# Side-chain substitutions in a nanobody against a bacterial haloacid dehalogenase

Target, a bacterial haloacid dehalogenase (possibly one domain of it): MQVVIFDFYGVIYNPLTSQPTAGLREFVELLNAQAVHCGVASSTQSSTIETFLQEHGLDSYFPVVIGSDKVTRIKPDPECYRAVAKAYTVQPADCIVIDDSLDAVAEAKQAGFETVFFGNDLDSFEKIATLLKL

Starting nanobody, numbered sequentially along the chain: QVQLVESGGGLVQAGDSLRLSCAASGLTSSLLVMGWFRQAPGREREFVASIPVKGATTYGTDSVKGRFAISRDNAKNTMYLQMNSLKPEDTAVYYCAAVGWSSATDLELYWGQGTQVTVSS

All structures and outcomes described here were predicted computationally and judged at the interface, not measured.

## Round 1: Leu109Ile

Leu109, in the nanobody's CDR3, rested against Thr89 in a target loop. Upon Leu109Ile, the complex was predicted to form more readily, and this variant became the parent, the design to beat. Ile109 only grazed Thr89 and framework Trp111 lost contact with it, while CDR1 Val33 gained packing against target Ala87 and Tyr88. The benefit may have come from a subtle reseating of the binder.

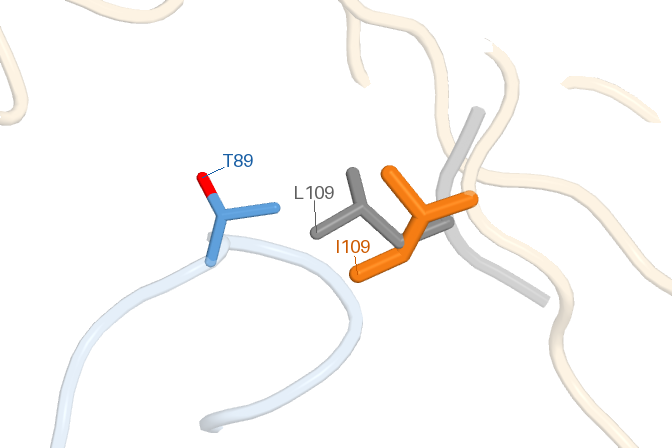
Leu109Ile beside target Thr89, with the old side chain gray, the new one orange and target residues blue. In every panel, a dashed line is a polar contact in that particular model; some don't hold up in repeat predictions, and the text doesn't count them.

## Round 2: Leu32Tyr

Leu32, in CDR1, lightly touched target Pro63 and Ala87. When Leu32Tyr was introduced, the predicted verdict for binding was severe impairment. The variant had no reliable pose, perhaps because a rigid aromatic ring needed more room than leucine.

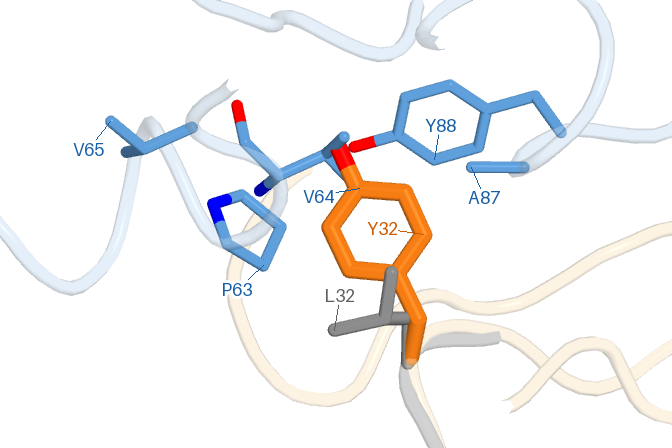
Leu32Tyr laid onto the parent's pose, with target Pro63, Val64, Val65, Ala87 and Tyr88.

## Round 3: Lys54Phe

Lys54, in CDR2, brushed Pro63 in a target loop. The computed outcome of Lys54Phe for engagement of the target was a large loss. No dependable placement emerged. Lysine can offer its carbon chain for packing while keeping its charge in water, an arrangement that phenylalanine cannot copy.

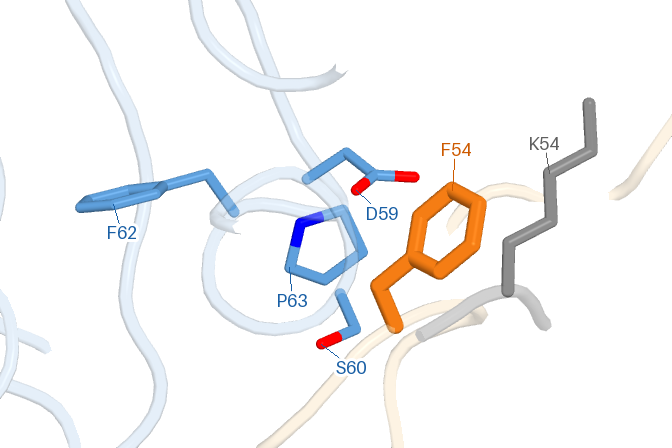
Lys54Phe laid onto the parent's pose, with target Asp59, Ser60, Phe62 and Pro63.

## Round 4: Leu107Phe

Leu107, in CDR3, packed against Ala83, Lys86 and Ala87 on a target helix, and its backbone hydrogen-bonded to Lys86. Carrying Leu107Phe, the modelled complex appeared far less stable than the parent. Its geometry was uncertain. Alanines on a helix offer a shallow nonpolar surface, which plausibly fitted leucine better than a broad ring.

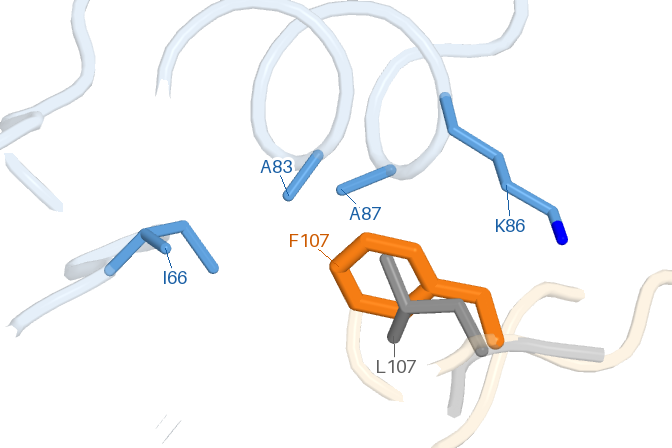
Leu107Phe with target Ile66, Ala83, Lys86 and Ala87.

## Round 5: Thr58Glu + Leu107Phe

Thr58, in CDR2, had no consistent target contact in this parent, while Leu107 lay on the target helix. Binding was examined for Thr58Glu + Leu107Phe, and the predicted result was a large loss relative to the parent. No trustworthy pose was found. Since Leu107Phe alone had done the same, the glutamate's own effect remained unknown.

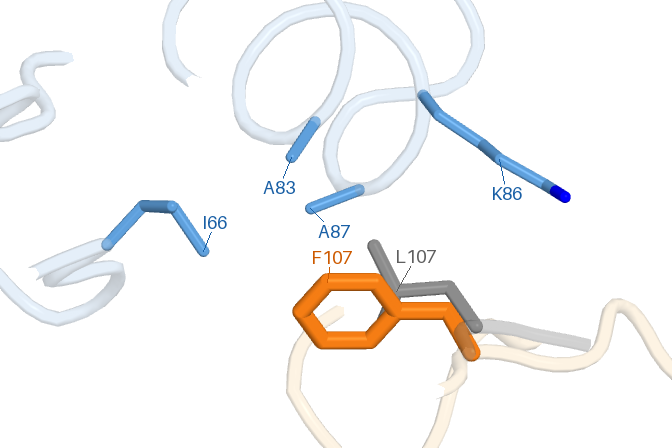
Leu107Phe laid onto the parent's pose, with target Ile66, Ala83, Lys86 and Ala87.

## Round 6: Ala56Val + Trp101His + Leu107Phe

CDR2 Ala56 skimmed target Asn32 and Ser60. In CDR3, Trp101 packed against target Ile66 and Lys70, and Leu107 held its helix contacts. Upon all three substitutions, the complex was predicted to form far less readily. The binder could not be placed with confidence. Histidine offers less nonpolar surface than tryptophan, but Leu107Phe could have accounted for the loss by itself.

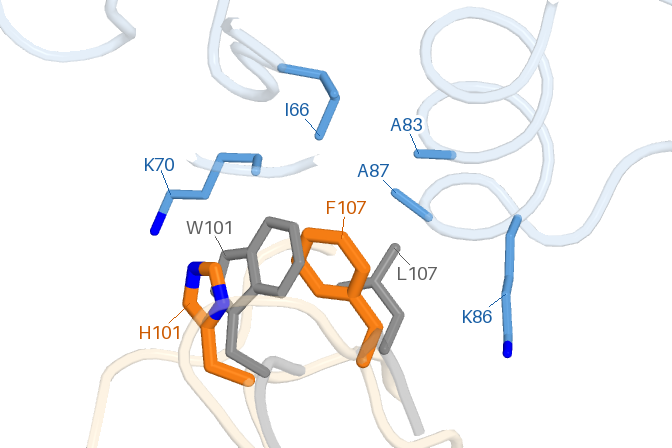
Leu107Phe and Trp101His laid onto the parent's pose, with target Ile66, Lys70, Ala83, Lys86 and Ala87.

## Round 7: Val33Arg

Val33, in CDR1, nestled against Ala87 and Tyr88 of the target helix. With Val33Arg introduced, the computed verdict was strong impairment. Arg33 retained only Tyr88, and the binder shifted: Phe37 left target Thr89, Pro52 left target Pro63, and Ser50 lost its hydrogen bond to target His37. A long, charged side chain probably could not fit where valine had sat.

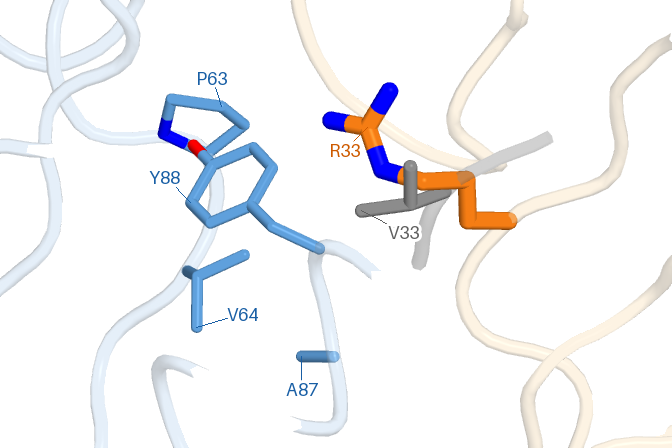
Val33Arg with target Pro63, Val64, Ala87 and Tyr88.

## Round 8: Ala56Leu + Leu107Ile

Ala56 sat just within reach of target Asn32 and Ser60, and Leu107 covered target Ala83, Lys86 and Ala87. The predicted outcome of Ala56Leu + Leu107Ile was a loss.

Leu56 packed against target Ser60 and Tyr61, with a backbone hydrogen bond to Ser60. Binder Phe47 and Trp111 regained target His37 and Thr89, respectively. However, Ile107 lost Ala87 while keeping its other contacts, and Val33 lost both Ala87 and Tyr88. The looser grip on the helix may have outweighed the gains, although neither substitution was tested alone.

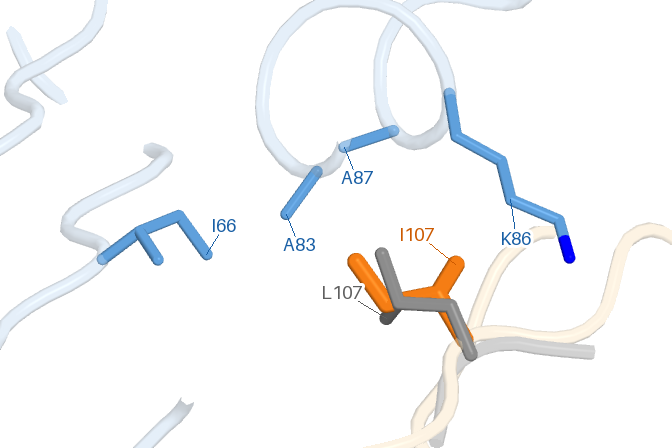
Leu107Ile with target Ile66, Ala83, Lys86 and Ala87.

## Round 9: Trp101Tyr

Trp101 bridged Ile66 on a target strand and Lys70 on a target helix. Carrying Trp101Tyr, the modelled complex appeared much less stable than the parent. It lacked a well-defined pose. Tryptophan's fused rings may have been needed to cover both the isoleucine and the lysine's carbon chain.

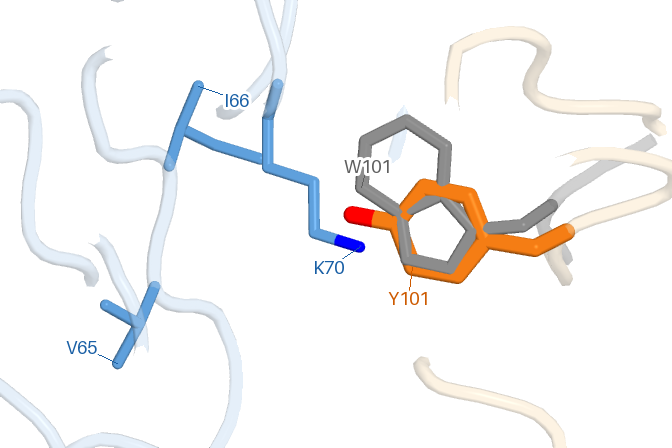
Trp101Tyr laid onto the parent's pose, with target Val65, Ile66 and Lys70.

## Round 10: Ile51Leu

Ile51, in CDR2, made no lasting contact with the target. For the Ile51Leu variant, the predicted binding result was a gain, making it the new parent. Leu51 made no lasting contact either, so the contacts did not explain the improvement.

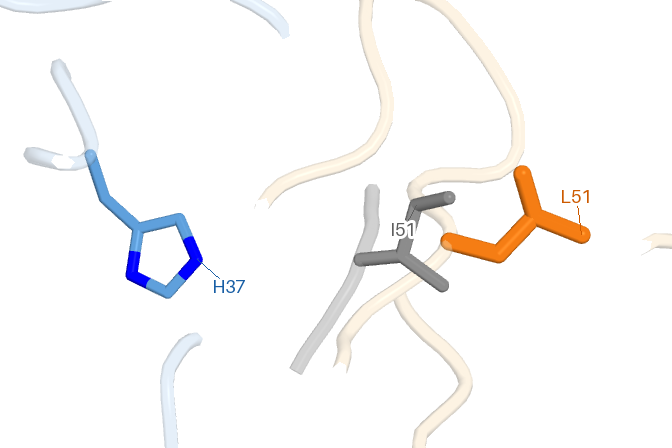
Ile51Leu with target His37.

## Round 11: Thr58Asp

In the new parent, Thr58 leaned on His37 in a target strand. Upon Thr58Asp, the complex was predicted to form much less readily. No convincing pose remained. Aspartate lacks threonine's methyl group and is costly to remove from water, which may have made it a poor fit here.

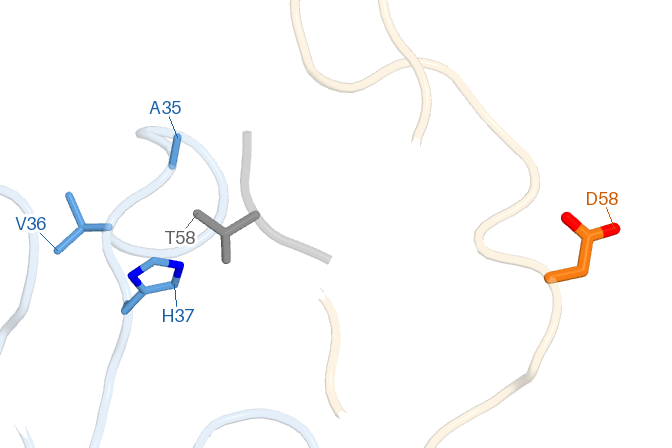
Thr58Asp laid onto the parent's pose, with target Ala35, Val36 and His37.

## Round 12: Leu31Ile + Ser50Asp + Ala56Asp

CDR1 Leu31 had no regular target contact. In CDR2, Ser50 hydrogen-bonded to target His37, and Ala56 grazed target Ser60. When the three substitutions were introduced, the predicted verdict was improvement, and all were carried forward.

Asp50 kept the hydrogen bond and also packed against His37, while binder Lys54 settled onto target Pro63. Neither Ile31 nor Asp56 steadily touched the target. A carboxylate is a good partner for a histidine ring, making Asp50 a plausible contributor, but its effect was not isolated.

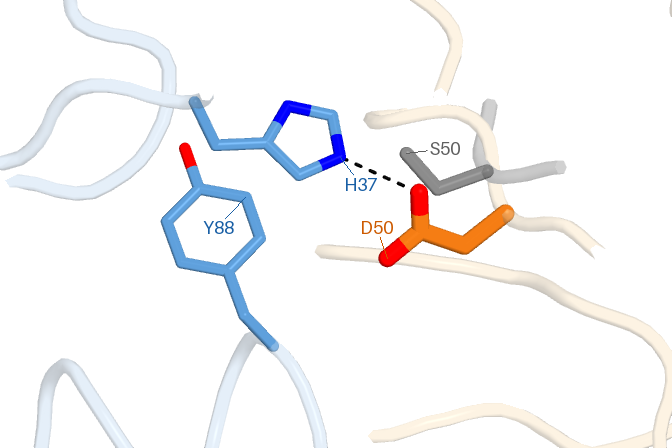
Ser50Asp with target His37 and Tyr88.

## Round 13: Thr57Ala

Thr57, in CDR2, hydrogen-bonded to target Asn32 and packed against target Ala35. The computed outcome of Thr57Ala was essentially no change, so the parent stayed. Ala57 held neither contact. Binder Leu32 and Thr58 picked up target Val64 and Ala35, respectively, while Val33 lost target Tyr88 and Lys54 lost target Pro63. These exchanges may have roughly cancelled.

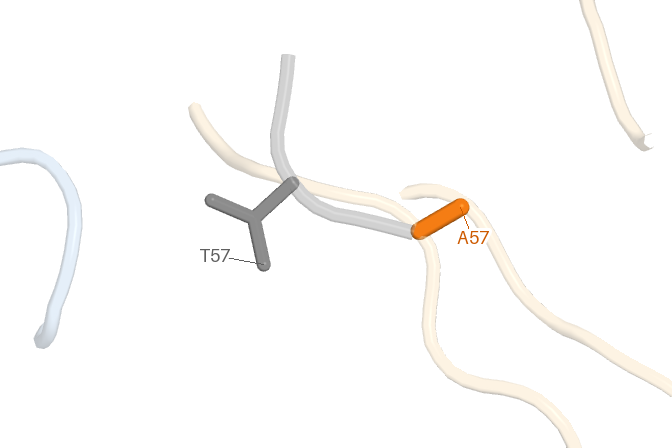
Thr57Ala, with the parent laid onto the new pose and no target residue close enough to draw.

## Round 14: Thr57Val

This substitution replaced with a methyl the hydroxyl of Thr57, the neighbour of target Asn32 and Ala35. Carrying Thr57Val, the modelled complex appeared about as stable as the parent, which was retained. Val57 had no persistent target contact. Together with the alanine result, this suggested that the hydrogen bond added little, perhaps because water could substitute for it.

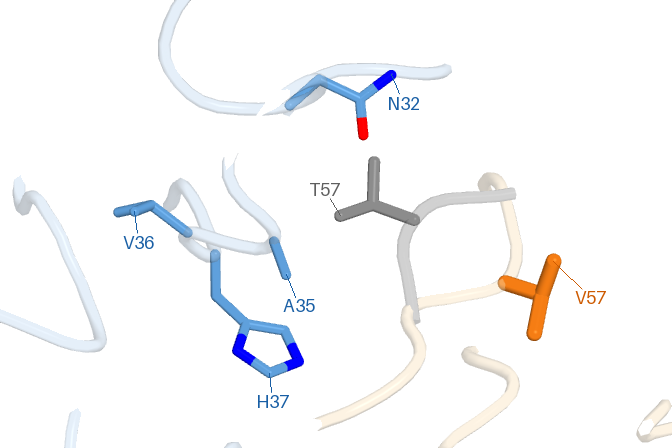
Thr57Val with target Asn32, Ala35, Val36 and His37.

## Round 15: Asp50Pro

Asp50 engaged target His37 through both packing and a hydrogen bond. Binding was examined for Asp50Pro, and the prediction was a large loss relative to the parent. The binder's position became uncertain. Proline's side chain cannot hydrogen-bond as serine and aspartate can, and its ring may also have distorted the backbone.

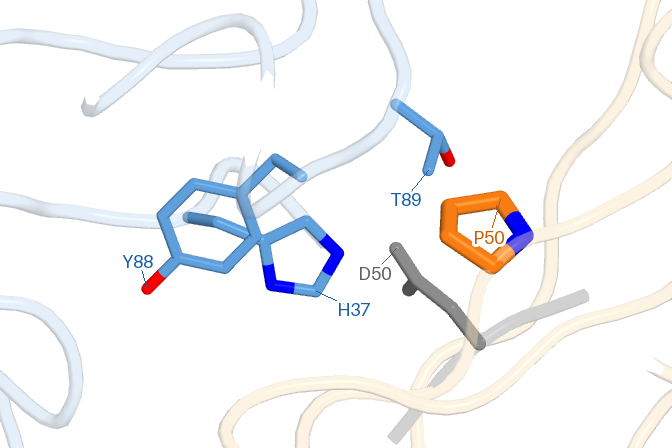
Asp50Pro with target His37, Tyr88 and Thr89.

## Round 16: Leu51Ile + Val99Ile

Leu51, which had no stable target contact, reverted to isoleucine, and CDR3 Val99, which packed against target Ala87, grew by one carbon. Upon Leu51Ile + Val99Ile, the complex was predicted to form more readily, and the pair entered the parent.

Ile99 reached target Thr89 as well as Ala87, and binder Leu32 gained target Val64. Ile51 still made no steady contact. The extra carbon may have filled a small gap, though the two substitutions were not separated.

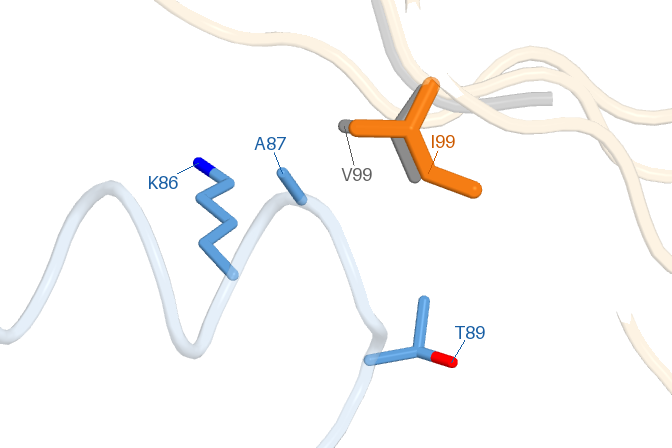
Val99Ile with target Lys86, Ala87 and Thr89.

## Round 17: Lys54His

Lys54 now packed against target Pro63. With Lys54His introduced, the predicted verdict was severe impairment. As with phenylalanine, no reliable pose emerged, suggesting that this position needed lysine's flexibility, its positive charge, or both.

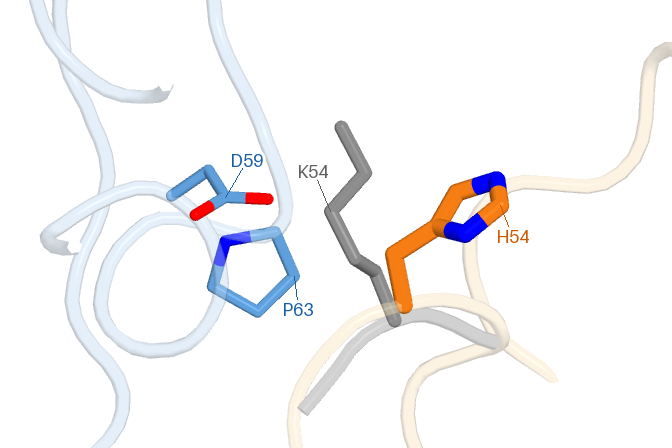
Lys54His laid onto the parent's pose, with target Asp59 and Pro63.

## Round 18: Val33Ile

Val33 was still seated against target Ala87 and Tyr88. The computed outcome of Val33Ile was a large loss. Ile33 kept both contacts and added target Val64, so the contacts alone did not explain it. Considered alongside arginine, the result hinted that even one extra carbon crowded this site.

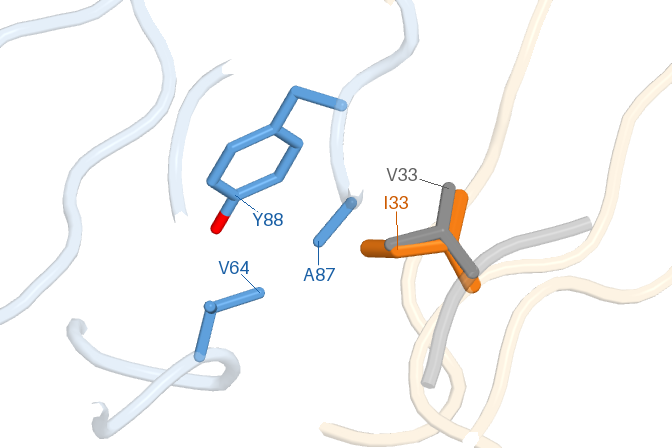
Val33Ile with target Val64, Ala87 and Tyr88.

## The best design

The best design came from round 16 and carried Leu31Ile + Ser50Asp + Ala56Asp + Val99Ile + Leu109Ile. It was predicted to bind far better than the starting nanobody, with a confidently modelled interface.

Its sequence: QVQLVESGGGLVQAGDSLRLSCAASGLTSSILVMGWFRQAPGREREFVADIPVKGDTTYGTDSVKGRFAISRDNAKNTMYLQMNSLKPEDTAVYYCAAIGWSSATDLEIYWGQGTQVTVSS

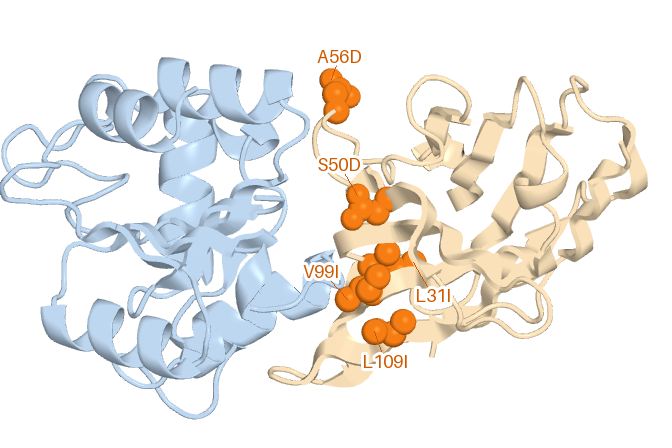
The whole final complex, with the target pale blue, the binder pale orange and side chains that differ from the start as orange spheres.

## What this target wants from a binder

The predictions favored closely fitted aliphatic side chains over target Ala83, Lys86, Ala87, Tyr88 and Thr89. These were the binder's Val33, Ile99 and Leu107, the last also hydrogen-bonding to Lys86 through its backbone, with framework Phe37 alongside on Thr89. Isoleucine was preferred to leucine at binder position 109 despite little direct contact.

Elsewhere, the models favored the broad ring of binder Trp101 over target Ile66 and Lys70, with binder Thr105 against target Lys70, Val71 and Thr72. Target His37 suited a small hydrogen-bonding partner at binder position 50, aspartate in the best design, flanked by binder Pro52 and Tyr59. Target Pro63 and Val64 were met by the binder's flexible Lys54 and nonpolar Leu32. Binder position 57 tolerated losing its hydrogen bond.

On the binder, the predictions argued against aromatic rings at 32, 54 and 107, larger side chains at 33, a smaller ring at 101, proline at 50 and aspartate at 58. They generally favored modest changes that preserved the fit against the target helix, and extra contacts alone did not guarantee better predicted binding.